The binder covers a mostly nonpolar patch, edged with polar and acidic side chains, on a serine/arginine-rich splicing factor 11-like protein from Cyprininae. The patch spans two helices of the target and the neighboring strand and loop residues.

The target sequence, possibly a single domain of the protein, is: MTSSTNVIQVTNVSPSSTAEQMRTLFGFIGTIDELRLFPPDDSPLPVTSRVCFVKFHEPESVGVSQHLTNTVFVDRALIVVPFAEDRPTCFPAVNCYPLSCVSI

The starting design, a 72-residue minibinder, is: GELEIIINVLKNIAESEKDSPSFDRKMKSFLRNIKKKLSKDEKKRVKKVLKKILKDNGVSEELRKEFIDILD

A model of the two together, with the target as the first chain:
Amino acid sequence: MTSSTNVIQVTNVSPSSTAEQMRTLFGFIGTIDELRLFPPDDSPLPVTSRVCFVKFHEPESVGVSQHLTNTVFVDRALIVVPFAEDRPTCFPAVNCYPLSCVSI
Amino acid sequence: GELEIIINVLKNIAESEKDSPSFDRKMKSFLRNIKKKLSKDEKKRVKKVLKKILKDNGVSEELRKEFIDILD
């Protein structure tokens, strides 16, 4: 199913990546309305990867950002997909991102 | 760094979307956004590479000029 969205999910993000690094990278793709990196930079949880959600101002930026898939950023290749959920309460909340990236 | 990533995105758009009805819109949207973030020297490098990318992918001369003019 294809639906219009302004949000991407970025997975396979290095645990060393910061929200600022992600904001700089995806800022070249389009204007960012919101960005969340999970778990946060200072999380005590042991993680093997992070997940970043980016809300772009323009929906066209979602399609452009998918071209970053397989781009090595920091130490591993990013996976960028549209995030099909349009519920506003999901974007800023922890329960809207896959918990598999935080579980060991 | 970031300039190499930008160039790769330009290549990917031109190679995978040149026959798409959204090609013009996506390329222009991306070019307008990077224009705001690139220095004058970086714009010159991107223009040169973009001309080659577009020509190699068979984009018409008229459309190539439109895209390059966005970076001016």

All structures and binding effects here are evaluated by computer, and none is measured.

At the start, the binder's first helix lays E2 and I6 against target F28, I5 against target L25 and T71, and V9 against target L68, while N12, I13 and E17 gather around target H67. On the binder's second helix, R25 forms a salt bridge with target E60, F30 rests on target I29 and V64, and N33 and K37 meet target G27 and F28. Each trial edits the best binder so far, called the reference, and is compared with it. Edits are carried forward only when they yield a new reference.

Trial 1 makes I6L/V9L/S16H, and the predicted interaction with the target is undermined. L6 still meets target F28, and L9 reaches beyond target L68 to I29 and H67, while H16 only grazes target H67, as serine did. Binder I5 gains target F73, and binder R25 fits less closely against target E60. Reaching more residues need not mean fitting better.

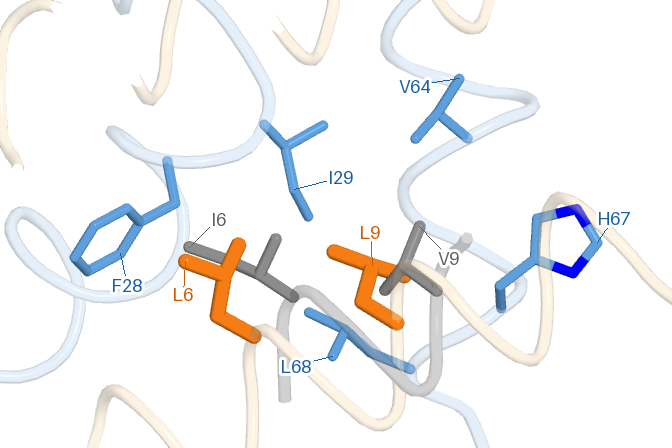
V9L and I6L beside target F28, I29, H67 and L68, with old side chains in gray, new ones in orange and target residues in blue. Only one of the repeated predictions is pictured each time, with dashes for its possible hydrogen bonds; a bond that most other predictions lack is treated as absent in the text.

In trial 2, it would seem that I13N/S16L/K37L leaves predicted affinity far lower. The variant cannot be placed reliably on the target, so only the old contacts offer clues. I13 lay against target H67, and K37 against target G27 and F28. Polar asparagine may replace the isoleucine poorly, though any of the edits could contribute.

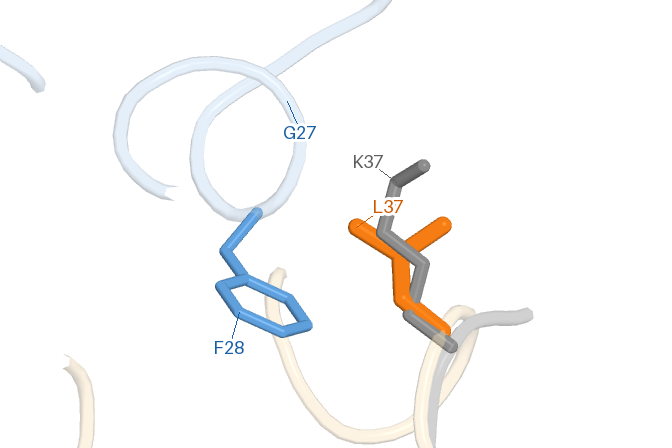
K37L beside target G27 and F28.

For I5V/I6E/R25E, in trial 3, computed affinity is severely compromised, and the binding position becomes uncertain. Valine shortens the side chain that reached target L25 and T71, and E6 brings a charge to the ring of target F28. E25 turns the salt bridge with target E60 into a likely repulsion.

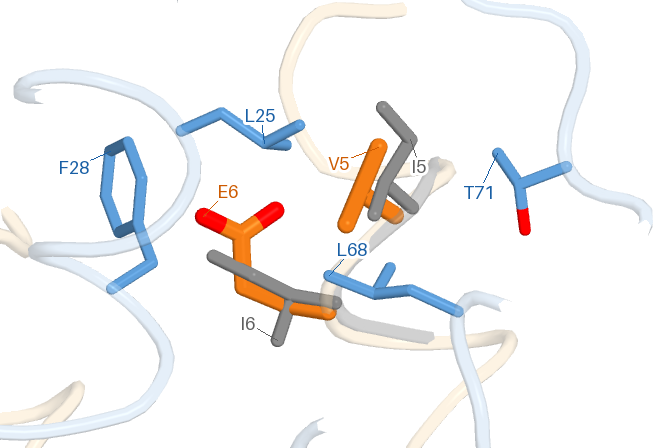
I5V and I6E, laid onto the earlier design's pose, near target L25, F28, L68 and T71.

Once E2Q/I34V/K37A is made in trial 4, the modelled interaction weakens. Q2 and A37 keep touching target F28, and V34 remains at its fringe, but A37 no longer reaches target G27. Binder F30 gains target F28, while binder N33 loses its hydrogen bonds to the backbone of target G27 and F28. Shorter side chains may cover this helix end less well.

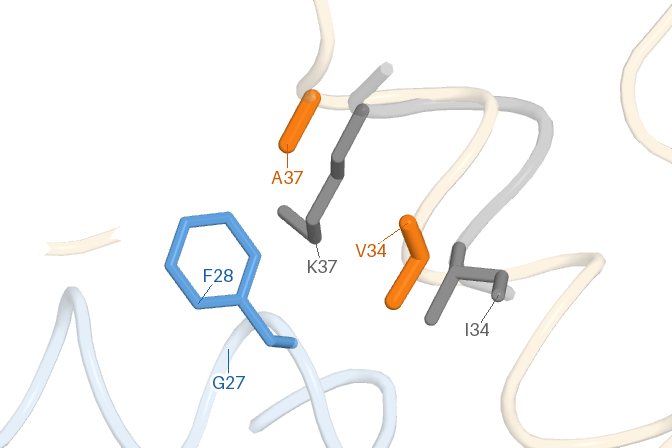
K37A and I34V beside target G27 and F28.

Trial 5, E2L/S16T/E17L, appears to leave computed affinity much lower, with no dependable binding geometry. E2 lay on target F28, and S16 hardly met the target. Leucine cannot make the hydrogen bond that E17 gave to target H67, but that loss alone need not explain so large a drop.

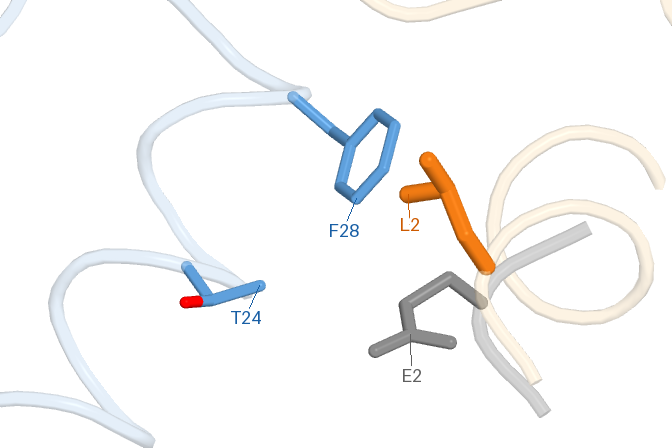
E2L, laid onto the earlier design's pose, near target T24 and F28.

With I6W/I13E, trial 6 is expected to bind far more weakly. No trustworthy complex emerges, so the reasons are inferred. Tryptophan may be too bulky for the place I6 held beside target F28, and glutamate puts a charge where I13 offered target H67 a nonpolar surface.

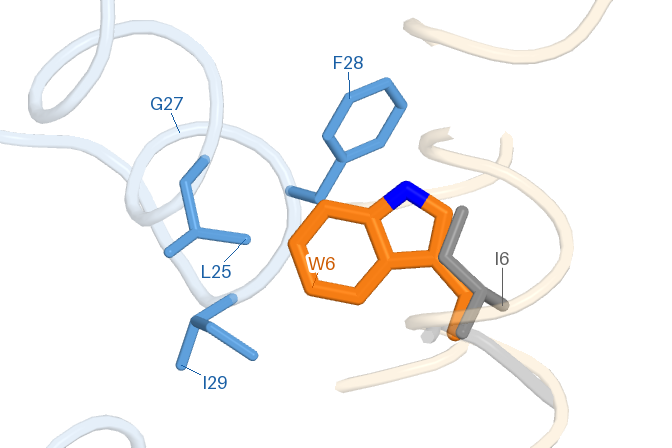
I6W, laid onto the earlier design's pose, near target L25, G27, F28 and I29.

After E2V/V9Y/N12T in trial 7, the predicted interaction is badly undermined, and the binder's placement is unresolved. Tyrosine needs much more room than V9 occupied against target L68. Threonine may be too short to bond with the backbone of target H67 as N12 did, and valine shortens the side chain that met target F28.

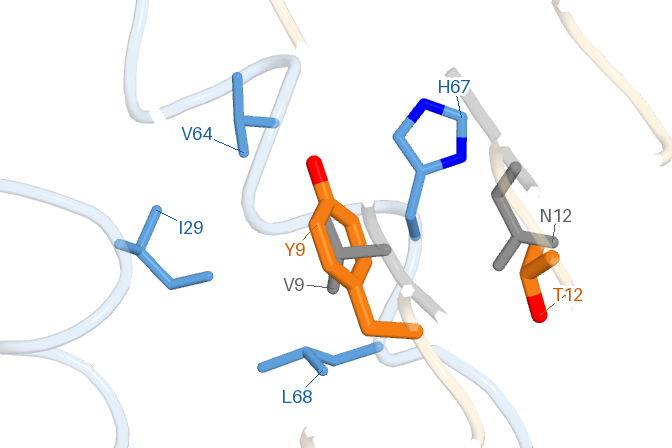
V9Y and N12T near target I29, V64, H67 and L68.

Trial 8 brings E17P/I34L, which seems to leave predicted affinity far higher. Where I34 only brushed target F28, L34 settles against it, and binder L38 joins in. Leucine branches farther from the backbone than isoleucine, which may suit it to reaching the ring. P17 gives up the hydrogen bond to target H67, but binder K26 now supplies one and also touches target G63. Binder R25 and K37 lose some contact with target E60 and G27, respectively. The edits share the credit, and this variant becomes the reference.

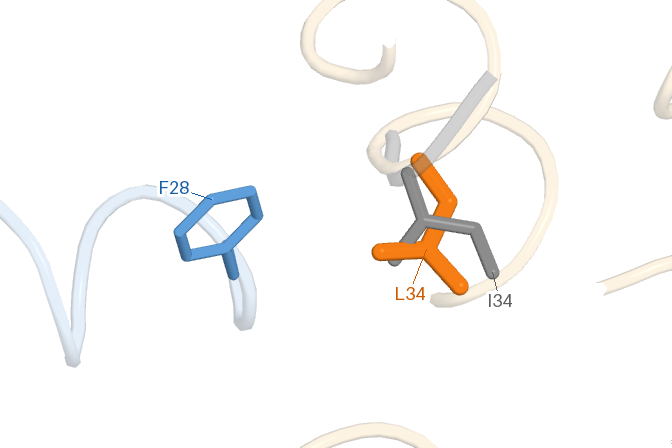
I34L beside target F28.

Modelled affinity for V9F/K36L, trial 9, is heavily compromised. F9 spreads from target L68 onto I29, V64 and H67, yet binder I5 loses target T71 and binder K26 loses target G63, as though the ring were wedging the partners apart. L36 also drops the hydrogen bond that K36 made to target T31.

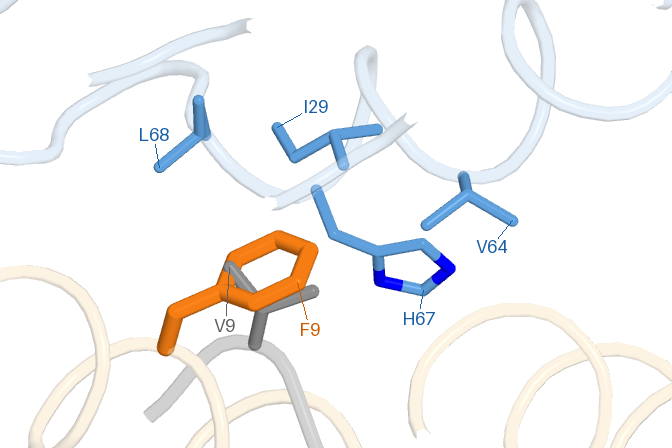
V9F among target I29, V64, H67 and L68.

Once trial 10 introduces I5L/N12Q/K37E, the predicted interaction stays about as strong as before. L5 keeps target L25 and T71, Q12 keeps the bond to the backbone of target H67, and E37 still lies on target F28. The tolerated charge reversal suggests that binder position 37 works mainly through the carbon stem of its side chain. The reference stays unchanged.

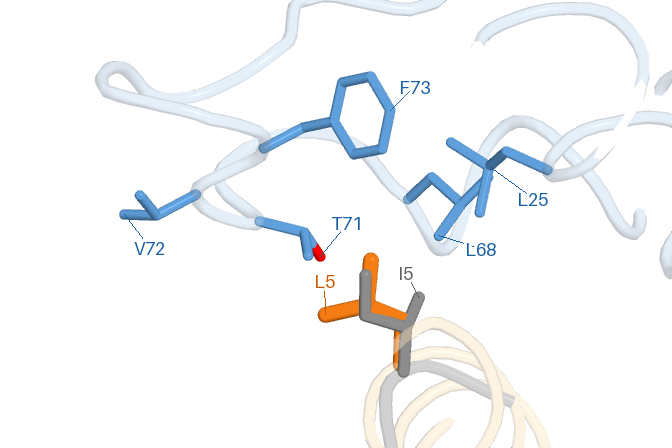
I5L near target L25, L68, T71 and F73.

It would seem that I5S/I13S/N33S, in trial 11, leaves expected affinity much lower. The model finds no convincing arrangement for the pair. Small, polar serines strip away the surface that I5 presented to target L25 and T71 and I13 to target H67. S33 may also fall short of the target backbone that N33 bonded to.

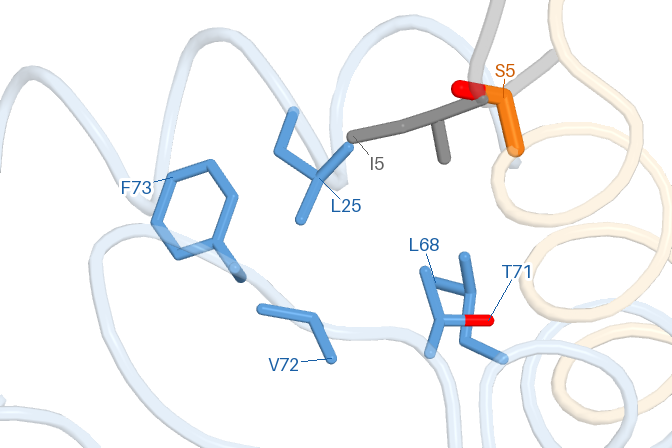
I5S, laid onto the earlier design's pose, near target L25, L68, T71 and F73.

For N8F/F30E/L38N in trial 12, computed affinity falls steeply, and the docking is unreliable. N8 was only at the edge of target T71, whereas F30 covered target I29 and V64 and L38 met target F28. Making those last two binder positions charged or polar probably disrupts a core that excludes water.

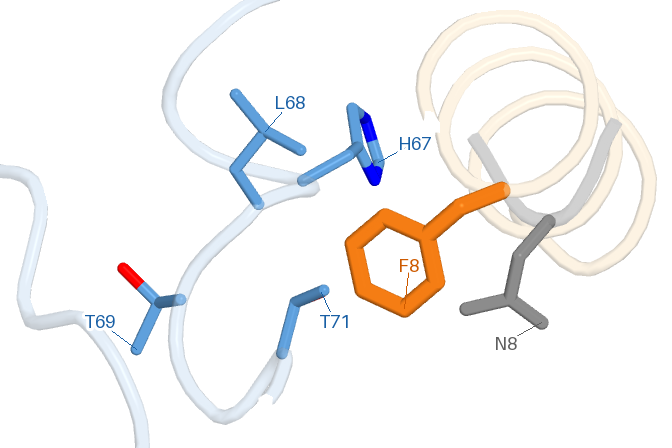
N8F, laid onto the earlier design's pose, near target H67, L68, T69 and T71.

When K26N/L34E/L38R is made in trial 13, the modelled interaction is greatly weakened and has no well-defined geometry. Both leucines on target F28 become charged residues, which are costly to bury. Asparagine also lacks the length with which K26 lay along target G63 and V64 and bonded to H67.

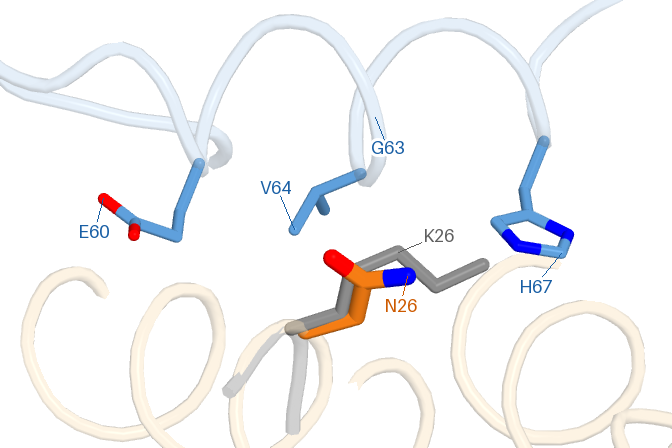
K26N, laid onto the earlier design's pose, near target E60, G63, V64 and H67.

Trial 14, I5M/N8S/K26N, appears to leave predicted affinity far lower. M5 keeps target L25 and T71 and adds F73, and S8 stays as peripheral as N8. N26 retains target V64 but loses G63 and the hydrogen bond to H67. That is the clearest loss, although this trial does not isolate it.

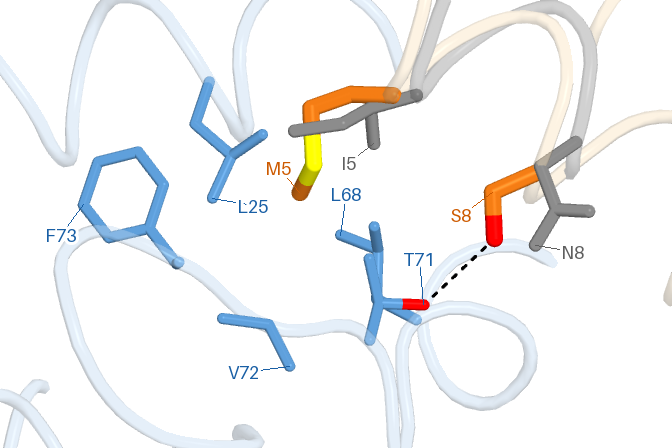
I5M and N8S near target L25, L68, T71 and F73.

Computed affinity for E2M/N12D/N33T, trial 15, is improved. M2 trades target T24 for the nonpolar L25 while keeping F28, a good setting for methionine. D12 bonds to target H67 itself, where N12 bonded to its backbone. T33 gives up the backbone bonds at target G27 and F28 but nestles against F28, I29 and G30, and binder R32 gains a salt bridge with target E58. These edits together define the new reference.

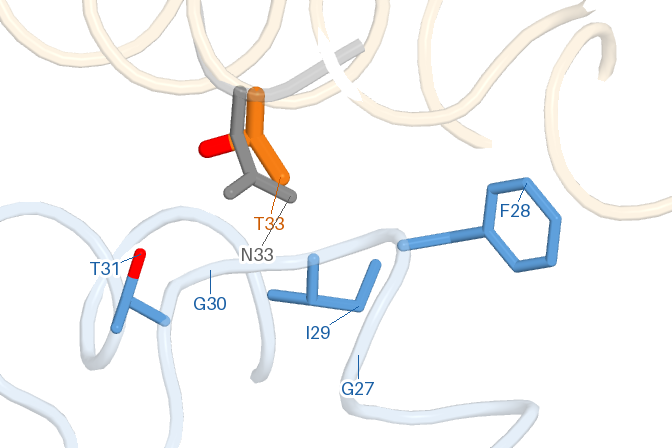
N33T beside target G27, F28, I29, G30 and T31.

Once I13L/P17E/K36R is made in trial 16, the predicted interaction is strengthened. L13 keeps the contact with target H67, and the restored E17 lies against that histidine and bonds to it, while binder K26 lets go of target H67 and G63. The longer R36 bonds to target T31, which K36 by now only skimmed. This variant becomes the reference, suggesting that proline was not essential to the gain in trial 8.

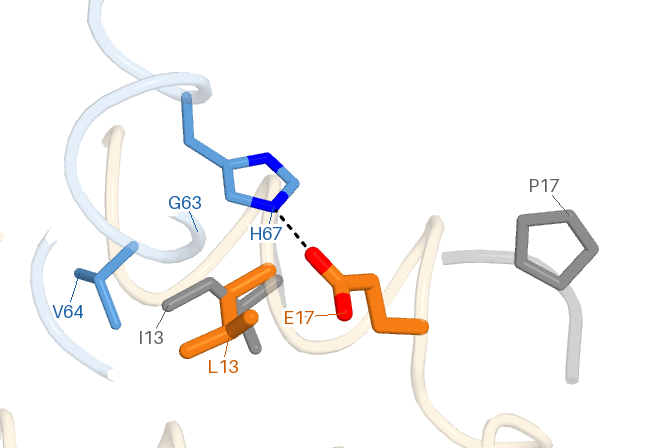
I13L and P17E near target G63, V64 and H67.

In trial 17, L34D/L38R seems to leave modelled affinity much lower. R38 still lies on target F28, but the short, charged D34 nearly loses the ring that L34 covered. As in trial 13, charges appear to be poor substitutes for this pair of leucines.

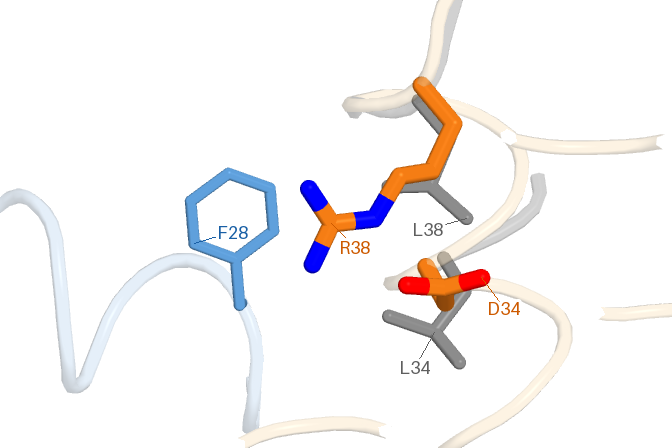
L38R and L34D beside target F28.

For M2L/D12N/S29F, trial 18, expected affinity is compromised. L2 holds target L25 but loses F28, and N12 returns to bonding with the backbone of target H67. F29 spreads over target E58, E60 and S61 at the cost of the hydrogen bond from S29 to target E58. An acidic rim is probably a poor home for a phenyl ring.

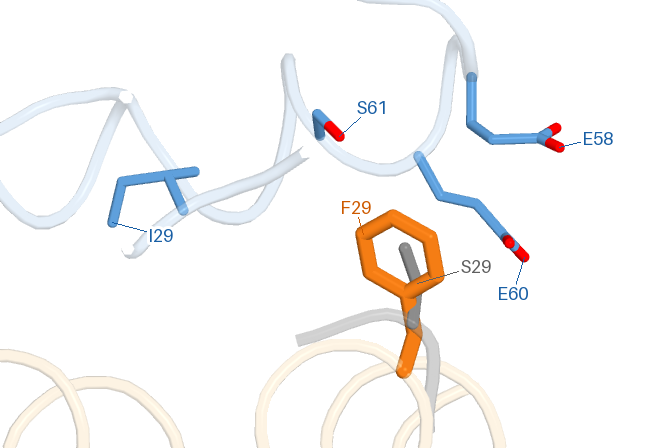
S29F near target I29, E58, E60 and S61.

With S16K/K26Y in trial 19, the predicted interaction is preserved at about the level of the reference. K16 reaches target H67, which S16 only grazed, and Y26 extends from target V64 to E60 and G63. Binder S29 also touches target E60. The added contacts bring no clear benefit, so the reference stands.

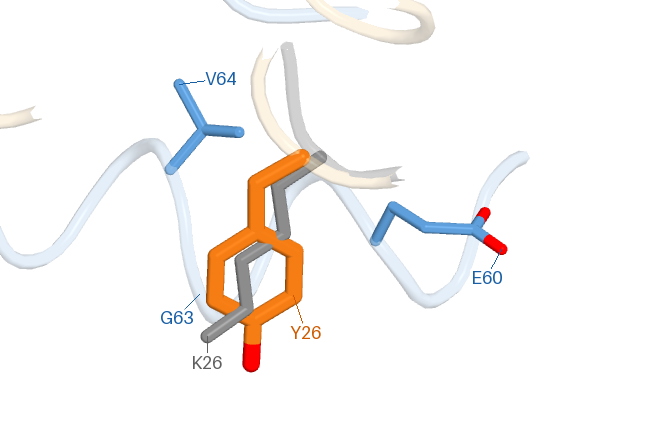
K26Y near target E60, G63 and V64.

The best design overall comes from trial 16 and differs from the start by E2M/N12D/I13L/N33T/I34L/K36R. It has a confidently modelled interface and is predicted to bind far better than the starting design.

Its sequence is: GMLEIIINVLKDLAESEKDSPSFDRKMKSFLRTLKRKLSKDEKKRVKKVLKKILKDNGVSEELRKEFIDILD

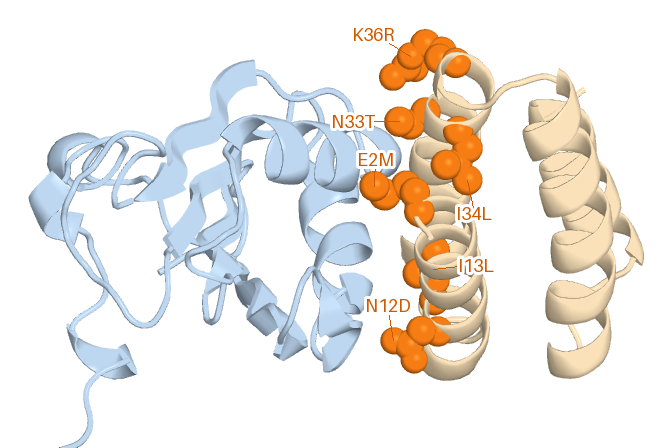
The whole final complex, with the target in pale blue, the binder in pale orange and side chains that differ from the start as orange spheres.

The predictions favor a binder that surrounds target F28 with nonpolar side chains: methionine at binder position 2, isoleucine at 6 and leucines at 34 and 38, helped by T33 and a long side chain at 37. The rest of the core favors isoleucine or leucine at binder position 5 for target L25 and T71, a compact valine at 9 for target L68, and phenylalanine at 30 for target I29 and V64.

Target H67 is best served in these models by leucine or isoleucine at binder position 13, with hydrogen-bonding partners such as D12 and E17 nearby. Binder position 26 accepts lysine or tyrosine against target V64, whereas both variants with the shorter asparagine fare badly. At the rim, the favored design pairs binder R25 with target E60, binder S29 and R32 with target E58, and binder R36 with target T31.

Because the edits came in groups, these preferences remain inferences. The predictions argue against charged or small polar residues in the nonpolar core, large rings at binder positions 6 and 9, and an acid or a phenyl ring at binder positions 25 and 29, respectively, facing the target's glutamates.